# Designing a minibinder against a Brochothrix DUF779 domain-containing protein

Target sequence: MKVTDEAQAFLAPILAAYEALDTICVFDSSCDCGSEHGDATHHHLSLSLEAPLPDDIVMPINGHLNVAWNKELNEKVANIIIDYNDAGLFVRQ

Starting binder: GDDDGYNFFAILFKKMDFEDEEDPRKLVFTLAQAASKNKKQLEKIEDSLEEAAEENPLLEDALEEFKEFAEEVFASQ

All structures and effects described here are computed predictions and may not reflect real binding.

## Round 1: phenylalanine 9 to methionine, leucine 12 to serine, lysine 26 to histidine

These binder mutations produce weaker predicted binding. In the first helix, Ser12 trades leucine's hydrophobic contact with target Leu49 for one with Glu50, while Met9 keeps target Phe10 and swaps Gly88 for Leu49 and Leu89. In the second helix, His26 loses lysine's hydrogen bond to the target Ala17 backbone. The binder shifts, pulling its Phe8 off target Phe10 and Leu47.

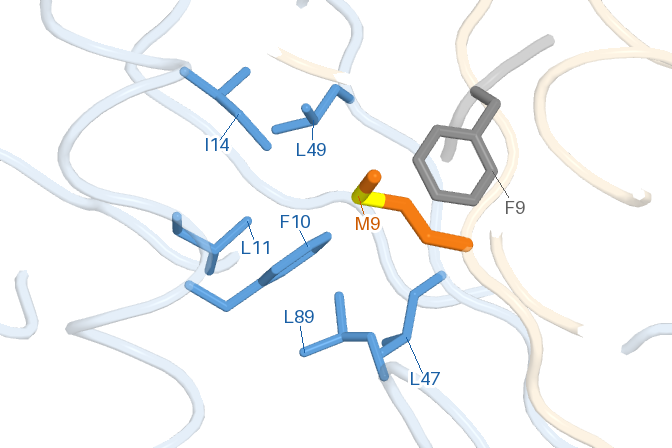
Phenylalanine 9 to methionine near target Phe10, Leu49 and Leu89, with the old binder overlaid on the new pose (old side chain gray, new orange, target blue). In every panel, a dashed line is a polar contact in that particular model; a bond that most other predictions lack is treated as absent in the text.

## Round 2: aspartate 4 to glutamate, aspartate 23 to glutamate, alanine 34 to glutamine

This variant's predicted affinity increases, and all three mutations carry forward. Ala34, in the second helix, only grazed target Phe10; the longer glutamine rests against it and hydrogen-bonds to its backbone. That is the likeliest source of the gain, since Glu4 has no lasting contact and Glu23 simply keeps a backbone hydrogen bond to target Tyr18.

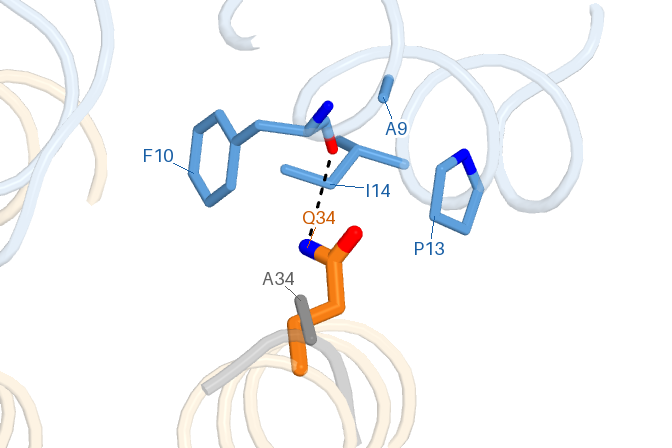
Alanine 34 to glutamine beside target Ala9, Phe10, Pro13 and Ile14.

## Round 3: leucine 12 to arginine, lysine 40 to glutamate

Modeling suggests that the binder loses affinity with this pair. Arg12 forms a salt bridge with target Glu50 but abandons Leu49, and the binder moves again, separating its Phe8 from target Phe10 and Leu89. The charge pair apparently cannot replace that hydrophobic seating. Glu40, in the third helix, loses lysine's faint contact with target Asp86.

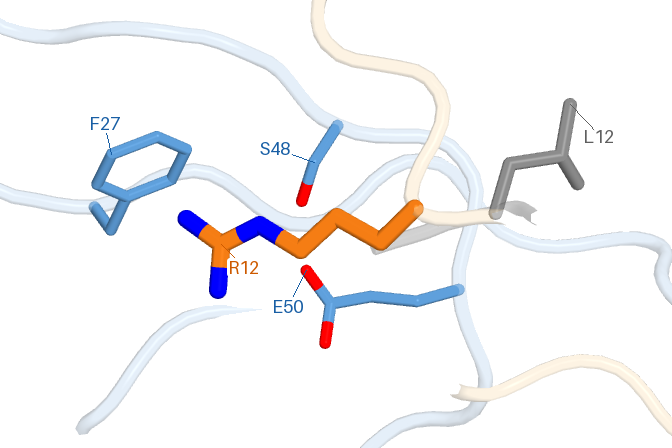
Leucine 12 to arginine near target Phe27, Ser48 and Glu50, with the old binder overlaid on the new pose.

## Round 4: phenylalanine 8 to alanine, lysine 26 to arginine, leucine 27 to alanine

With these mutations, the target is expected to find the binder a much looser partner. No reliable complex emerges, so only the old contacts offer clues. Binder Phe8 sat against target Phe10, Leu47 and Leu89, and binder Leu27 against target Tyr18. Two alanines plausibly strip away too much hydrophobic surface. Lys26 had already lost its contact.

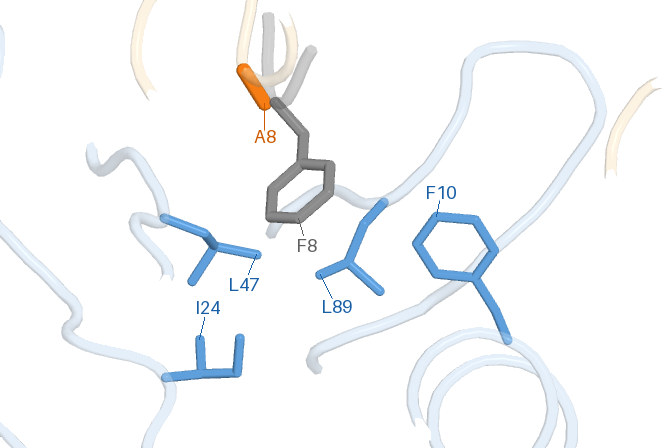
Phenylalanine 8 to alanine, overlaid on the earlier pose among target Phe10, Ile24, Leu47 and Leu89.

## Round 5: isoleucine 11 to valine, leucine 27 to valine, glutamine 41 to lysine

These mutations are expected to lower affinity sharply, again leaving the placement uncertain. The shorter valines may fail to reach target Phe27 and Ser48 from position 11, and Tyr18 from position 27. Lysine replaces a third-helix glutamine that hydrogen-bonded to target Tyr84 and the Asn85 backbone. Any of these could contribute.

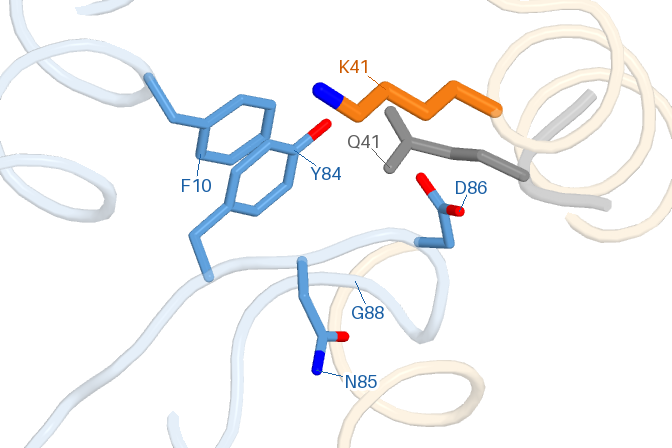
Glutamine 41 to lysine near target Tyr84, Asn85 and Asp86.

## Round 6: glycine 1 to tryptophan, glutamine 41 to tyrosine, lysine 44 to leucine

Next to the best design so far, this variant is predicted to bind much worse. Tyr41 lies against target Tyr84 and Gly88 without glutamine's hydrogen bonds. Leu44 loses lysine's packing and hydrogen bond at target Ala87, and its side chain has no donor to offer that backbone. Trp1 finds no lasting partner.

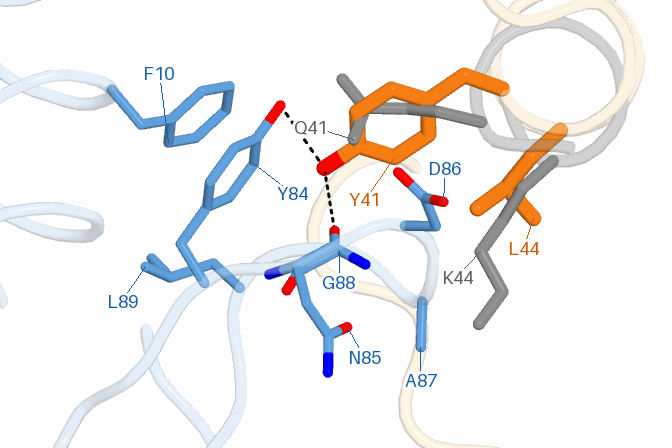
Glutamine 41 to tyrosine and lysine 44 to leucine beside target Tyr84, Asn85, Asp86, Ala87 and Gly88.

## Round 7: lysine 15 to arginine, glutamine 41 to leucine

This pair produces tighter predicted binding, and both mutations are kept. Arg15, in the first helix, preserves the salt bridge to target Glu50 and adds contact with Phe27; arginine's flat guanidinium group suits an aromatic neighbor. Leu41 gives up glutamine's hydrogen bonds and rests against target Asp86. Those bonds therefore seem dispensable, though the two mutations' contributions cannot be separated.

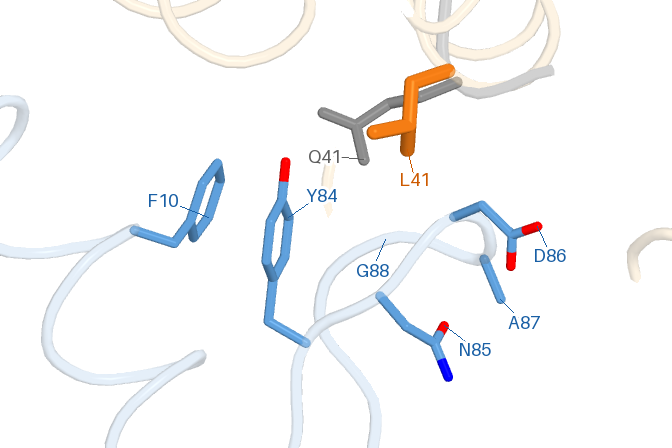
Glutamine 41 to leucine near target Tyr84, Asn85 and Asp86.

## Round 8: isoleucine 11 to arginine, threonine 30 to alanine, lysine 40 to phenylalanine

The variant's computed affinity falls steeply. Arg11 keeps target Phe27 and hydrogen-bonds to the Leu47 backbone, but loses Ser48. Ala30, in the second helix, still meets target Pro13 and Ile14 with a smaller side chain, while Phe40 loses target Asp86. Binder Glu23 and Leu27 also lose interactions with target Tyr18, suggesting the damage spreads.

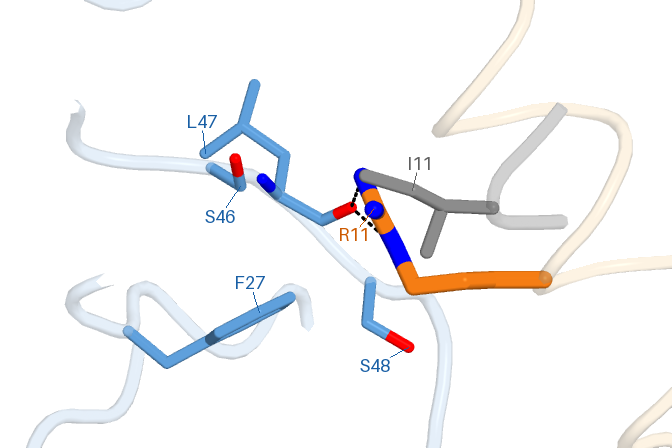
Isoleucine 11 to arginine beside target Phe27, Ser46, Leu47 and Ser48.

## Round 9: leucine 12 to phenylalanine, methionine 16 to valine, leucine 31 to isoleucine

Modeling suggests a large loss of affinity here. Phe12 still touches target Leu49, and Val16, in the loop after the first helix, still touches target Tyr18. However, Ile31 in the second helix keeps only target Ile14, losing Phe10, as does binder Phe8. All three replacements are hydrophobic, so shape probably matters too.

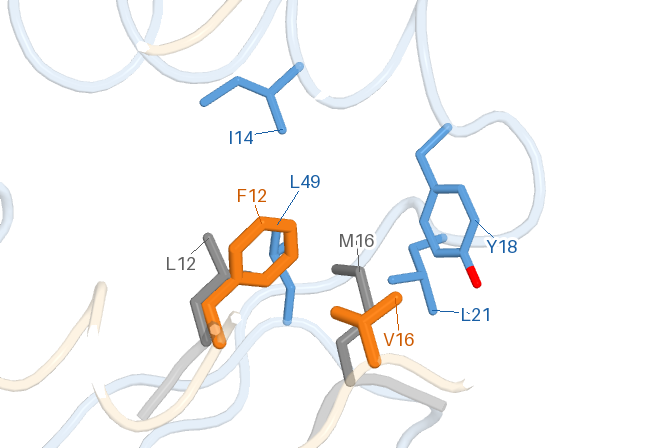
Methionine 16 to valine and leucine 12 to phenylalanine near target Ile14, Tyr18, Leu21 and Leu49.

## Round 10: isoleucine 11 to arginine, arginine 25 to isoleucine, lysine 44 to alanine

The target is expected to find this variant a looser partner. Arg11 again exchanges target Ser48 for a hydrogen bond to the Leu47 backbone, and binder Arg15 leaves target Phe27, perhaps displaced by the second arginine. Ala44 loses the hold on target Ala87. Position 25 has no persistent contact either way.

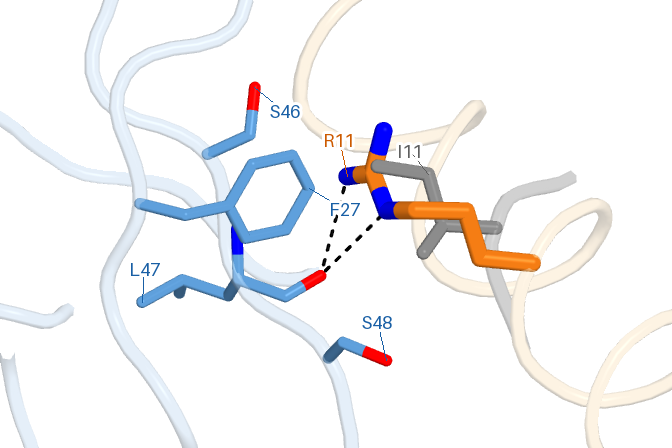
Isoleucine 11 to arginine with target Phe27, Ser46, Leu47 and Ser48.

## Round 11: arginine 15 to lysine, leucine 27 to isoleucine, lysine 44 to glutamate

These mutations are expected to lower affinity. Lys15 keeps the salt bridge to target Glu50 but loses Phe27, supporting a role for arginine beyond charge. Glu44 cannot donate lysine's hydrogen bond and only brushes target Ala87. Ile27 stays on target Tyr18, though binder Glu23 loses its hydrogen bond there.

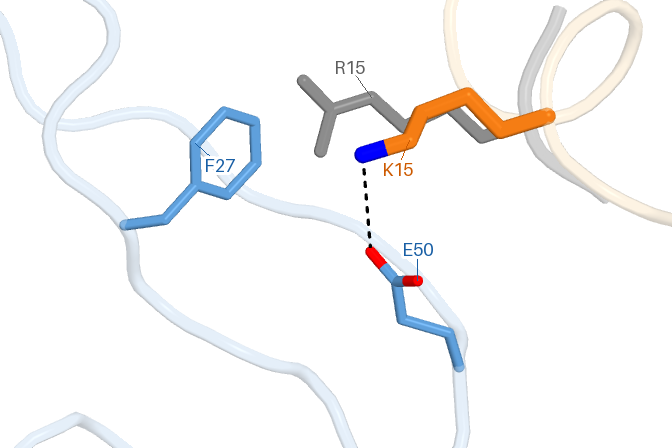
Arginine 15 to lysine beside target Phe27 and Glu50.

## Round 12: glutamate 4 to methionine, phenylalanine 8 to tyrosine, leucine 31 to lysine

Compared with the best design so far, this variant is predicted to bind far worse, with no trustworthy placement. Tyrosine brings a hydroxyl to the site bordered by target Phe10, Leu47 and Leu89, and lysine brings a charge toward target Phe10 and Ile14. Burying either is probably costly. Glu4 had only skimmed target His44.

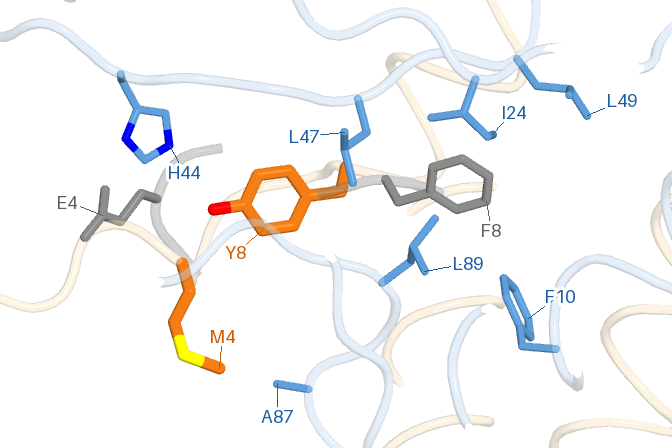
Phenylalanine 8 to tyrosine and glutamate 4 to methionine, overlaid on the earlier pose near target Phe10, His44, Leu47 and Leu89.

## Round 13: tyrosine 6 to serine, phenylalanine 8 to leucine, glutamine 34 to valine

The result is much weaker predicted binding, in a different arrangement. Ser6, in the N-terminal loop, loses target Ser29. Leu8 moves to target Ile14, Ala17 and Tyr18, while Val34 leaves target Phe10 and Pro13 for Leu49. The original side chains may together have set the binder's orientation.

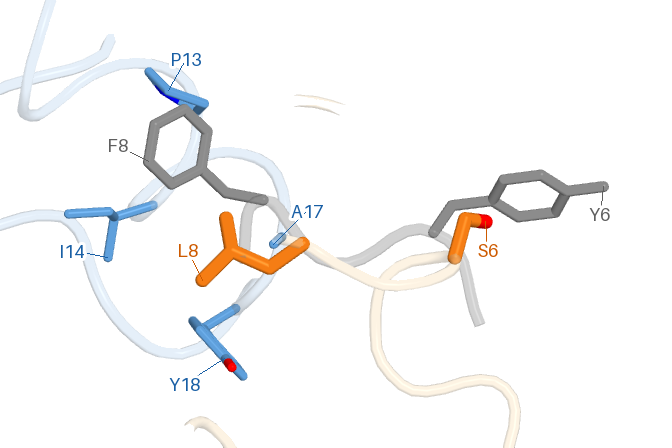
Phenylalanine 8 to leucine and tyrosine 6 to serine near target Pro13, Ile14, Ala17 and Tyr18, with the old binder overlaid on the new pose.

## Round 14: glutamate 4 to aspartate, proline 24 to alanine, lysine 39 to glutamate

Predicted affinity increases, and all three mutations carry forward, restoring the original Asp4. The contacts do not explain it: Glu4 and Pro24 only grazed target His44 and Tyr18, respectively, and none of the new residues holds a contact. An indirect effect on the binder's helices is possible.

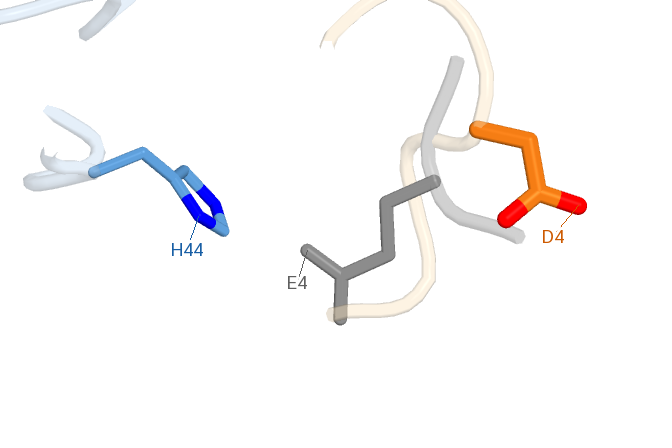
Glutamate 4 to aspartate near target His44.

## Round 15: methionine 16 to glutamine, leucine 31 to isoleucine, glutamate 72 to lysine

Modeling suggests the binder loses affinity with these mutations. Polar Gln16 drops methionine's contact with target Leu21. Ile31 again keeps target Ile14 and misses Phe10, suggesting that branching next to the backbone fits less well here. Position 72, in the fourth helix, stays out of contact.

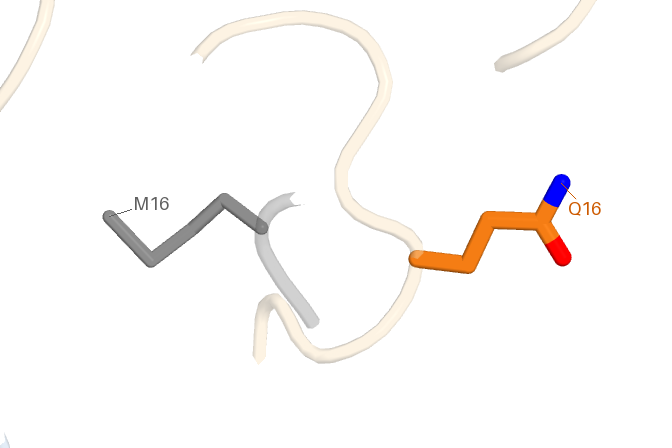
Methionine 16 to glutamine, with the old binder overlaid on the new pose and no target residue close enough to draw.

## Round 16: phenylalanine 8 to tyrosine, arginine 15 to isoleucine

With this pair, the target should find the binder a far looser partner, as the model gives no dependable complex. Isoleucine cannot form arginine's salt bridge to target Glu50. Tyr8 has now accompanied an uncertain placement twice, consistent with a hydrophobic site that tolerates its hydroxyl poorly.

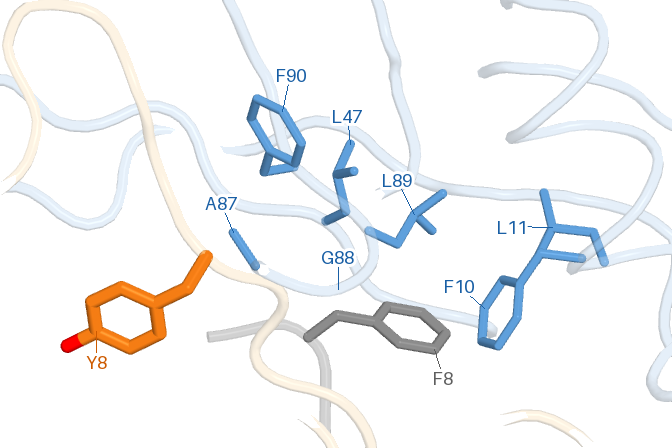
Phenylalanine 8 to tyrosine, overlaid on the earlier pose among target Phe10, Leu47 and Leu89.

## Round 17: aspartate 4 to glutamate, isoleucine 11 to arginine, methionine 16 to glutamine

These mutations are expected to lower affinity greatly. Arg11 retains target Phe27 and Ser48 and forms a salt bridge with Glu50, but binder Arg15 again loses Phe27. Gln16 trades target Leu21 for a hydrogen bond to the Leu49 backbone, and Glu4 has no lasting contact. The new polar interactions apparently do not repay the lost packing.

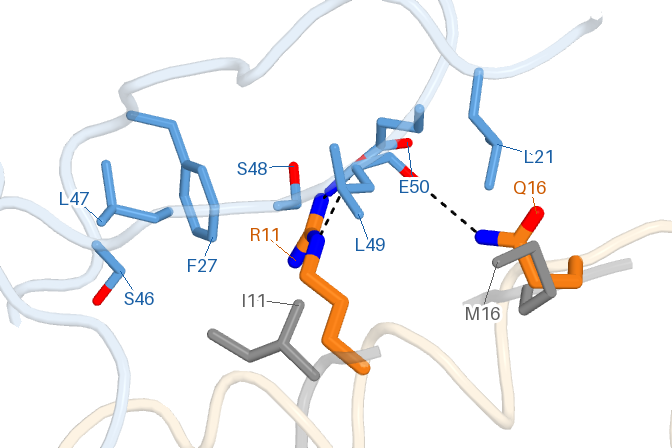
Isoleucine 11 to arginine and methionine 16 to glutamine near target Leu21, Phe27, Ser48, Leu49 and Glu50.

## Round 18: aspartate 2 to glutamine, leucine 12 to arginine, glutamate 23 to methionine

Against the best design so far, this variant is predicted to bind much worse. Arg12 leaves target Leu49 for Phe27 and Glu50, and the binder slides, taking its Phe8 off target Phe10 and Leu47. Every polar replacement at position 12 has come with such a shift. Met23 touches target Tyr18 without the backbone hydrogen bond, and Gln2 remains unengaged.

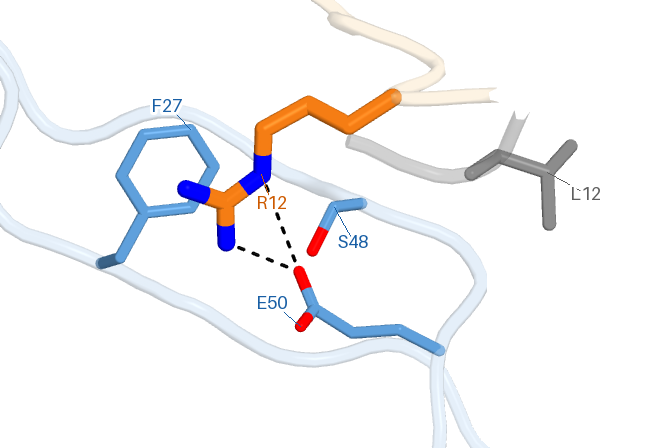
Leucine 12 to arginine beside target Phe27, Ser48 and Glu50, with the old binder overlaid on the new pose.

## Round 19: isoleucine 11 to arginine, threonine 30 to alanine, glutamate 54 to lysine

This combination produces far weaker predicted binding. Arg11 reaches target Glu50 while keeping Phe27 and Ser48, but binder Arg15 loses target Phe27 and binder Phe8 loses target Phe10. Ala30 keeps target Pro13 and Ile14, possibly less snugly, and Lys54 makes no lasting contact.

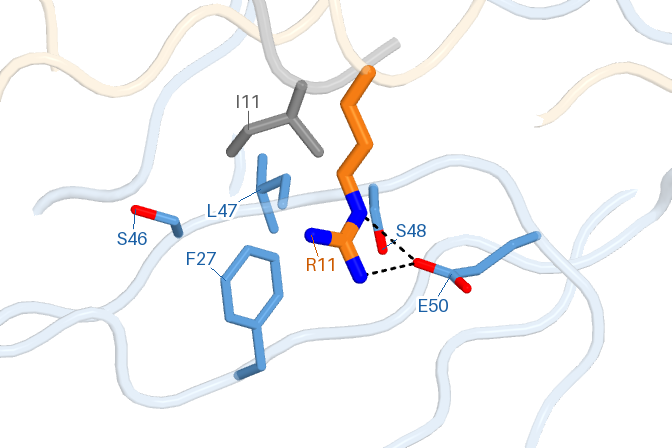
Isoleucine 11 to arginine near target Phe27, Ser48 and Glu50.

## What this target wants from a binder

The best design comes from round 14. It has a confidently modeled interface and is predicted to bind far better than the start, from which it differs by Arg15, Glu23, Ala24, Gln34, Glu39 and Leu41.

Final binder: GDDDGYNFFAILFKRMDFEDEEEARKLVFTLAQQASKNEKLLEKIEDSLEEAAEENPLLEDALEEFKEFAEEVFASQ

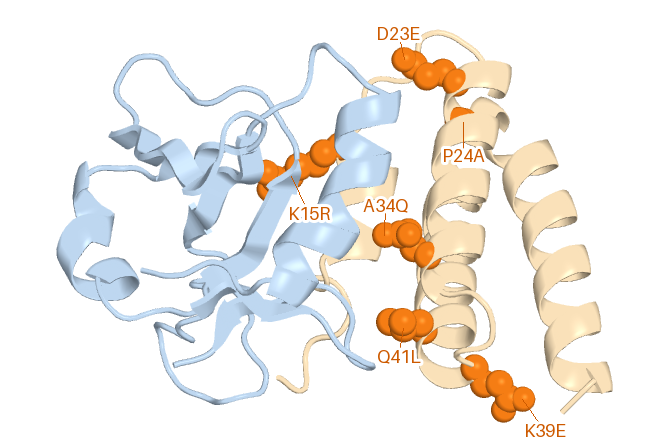
The final complex, with the target pale blue, the binder pale orange and side chains that differ from the start as orange spheres.

No mutation was tested alone, so these preferences are inferred. The predictions favor well-fitted hydrophobic side chains in the binder's first helix: Phe8 against target Phe10, Leu47 and Leu89, Phe9 against Phe10 and Gly88, Ile11 against Phe27 and Ser48, and Leu12 against Leu49. Binder Met16 and Leu27 cover target Leu21 and Tyr18, while binder Thr30 and Leu31 cover target Pro13, Ile14 and Phe10.

Around that core, they favor long polar side chains that both pack and bond: binder Arg15 at target Phe27 and Glu50, Gln34 at target Phe10, and Lys44 at target Ala87. Compact, nonpolar leucine is accepted at position 41.

The predictions disfavor replacing binder Phe8, shortening or rebranching Leu27 and Leu31, and putting polar or charged residues at positions 11, 12, 16 or 31, even where they gain a salt bridge or hydrogen bond.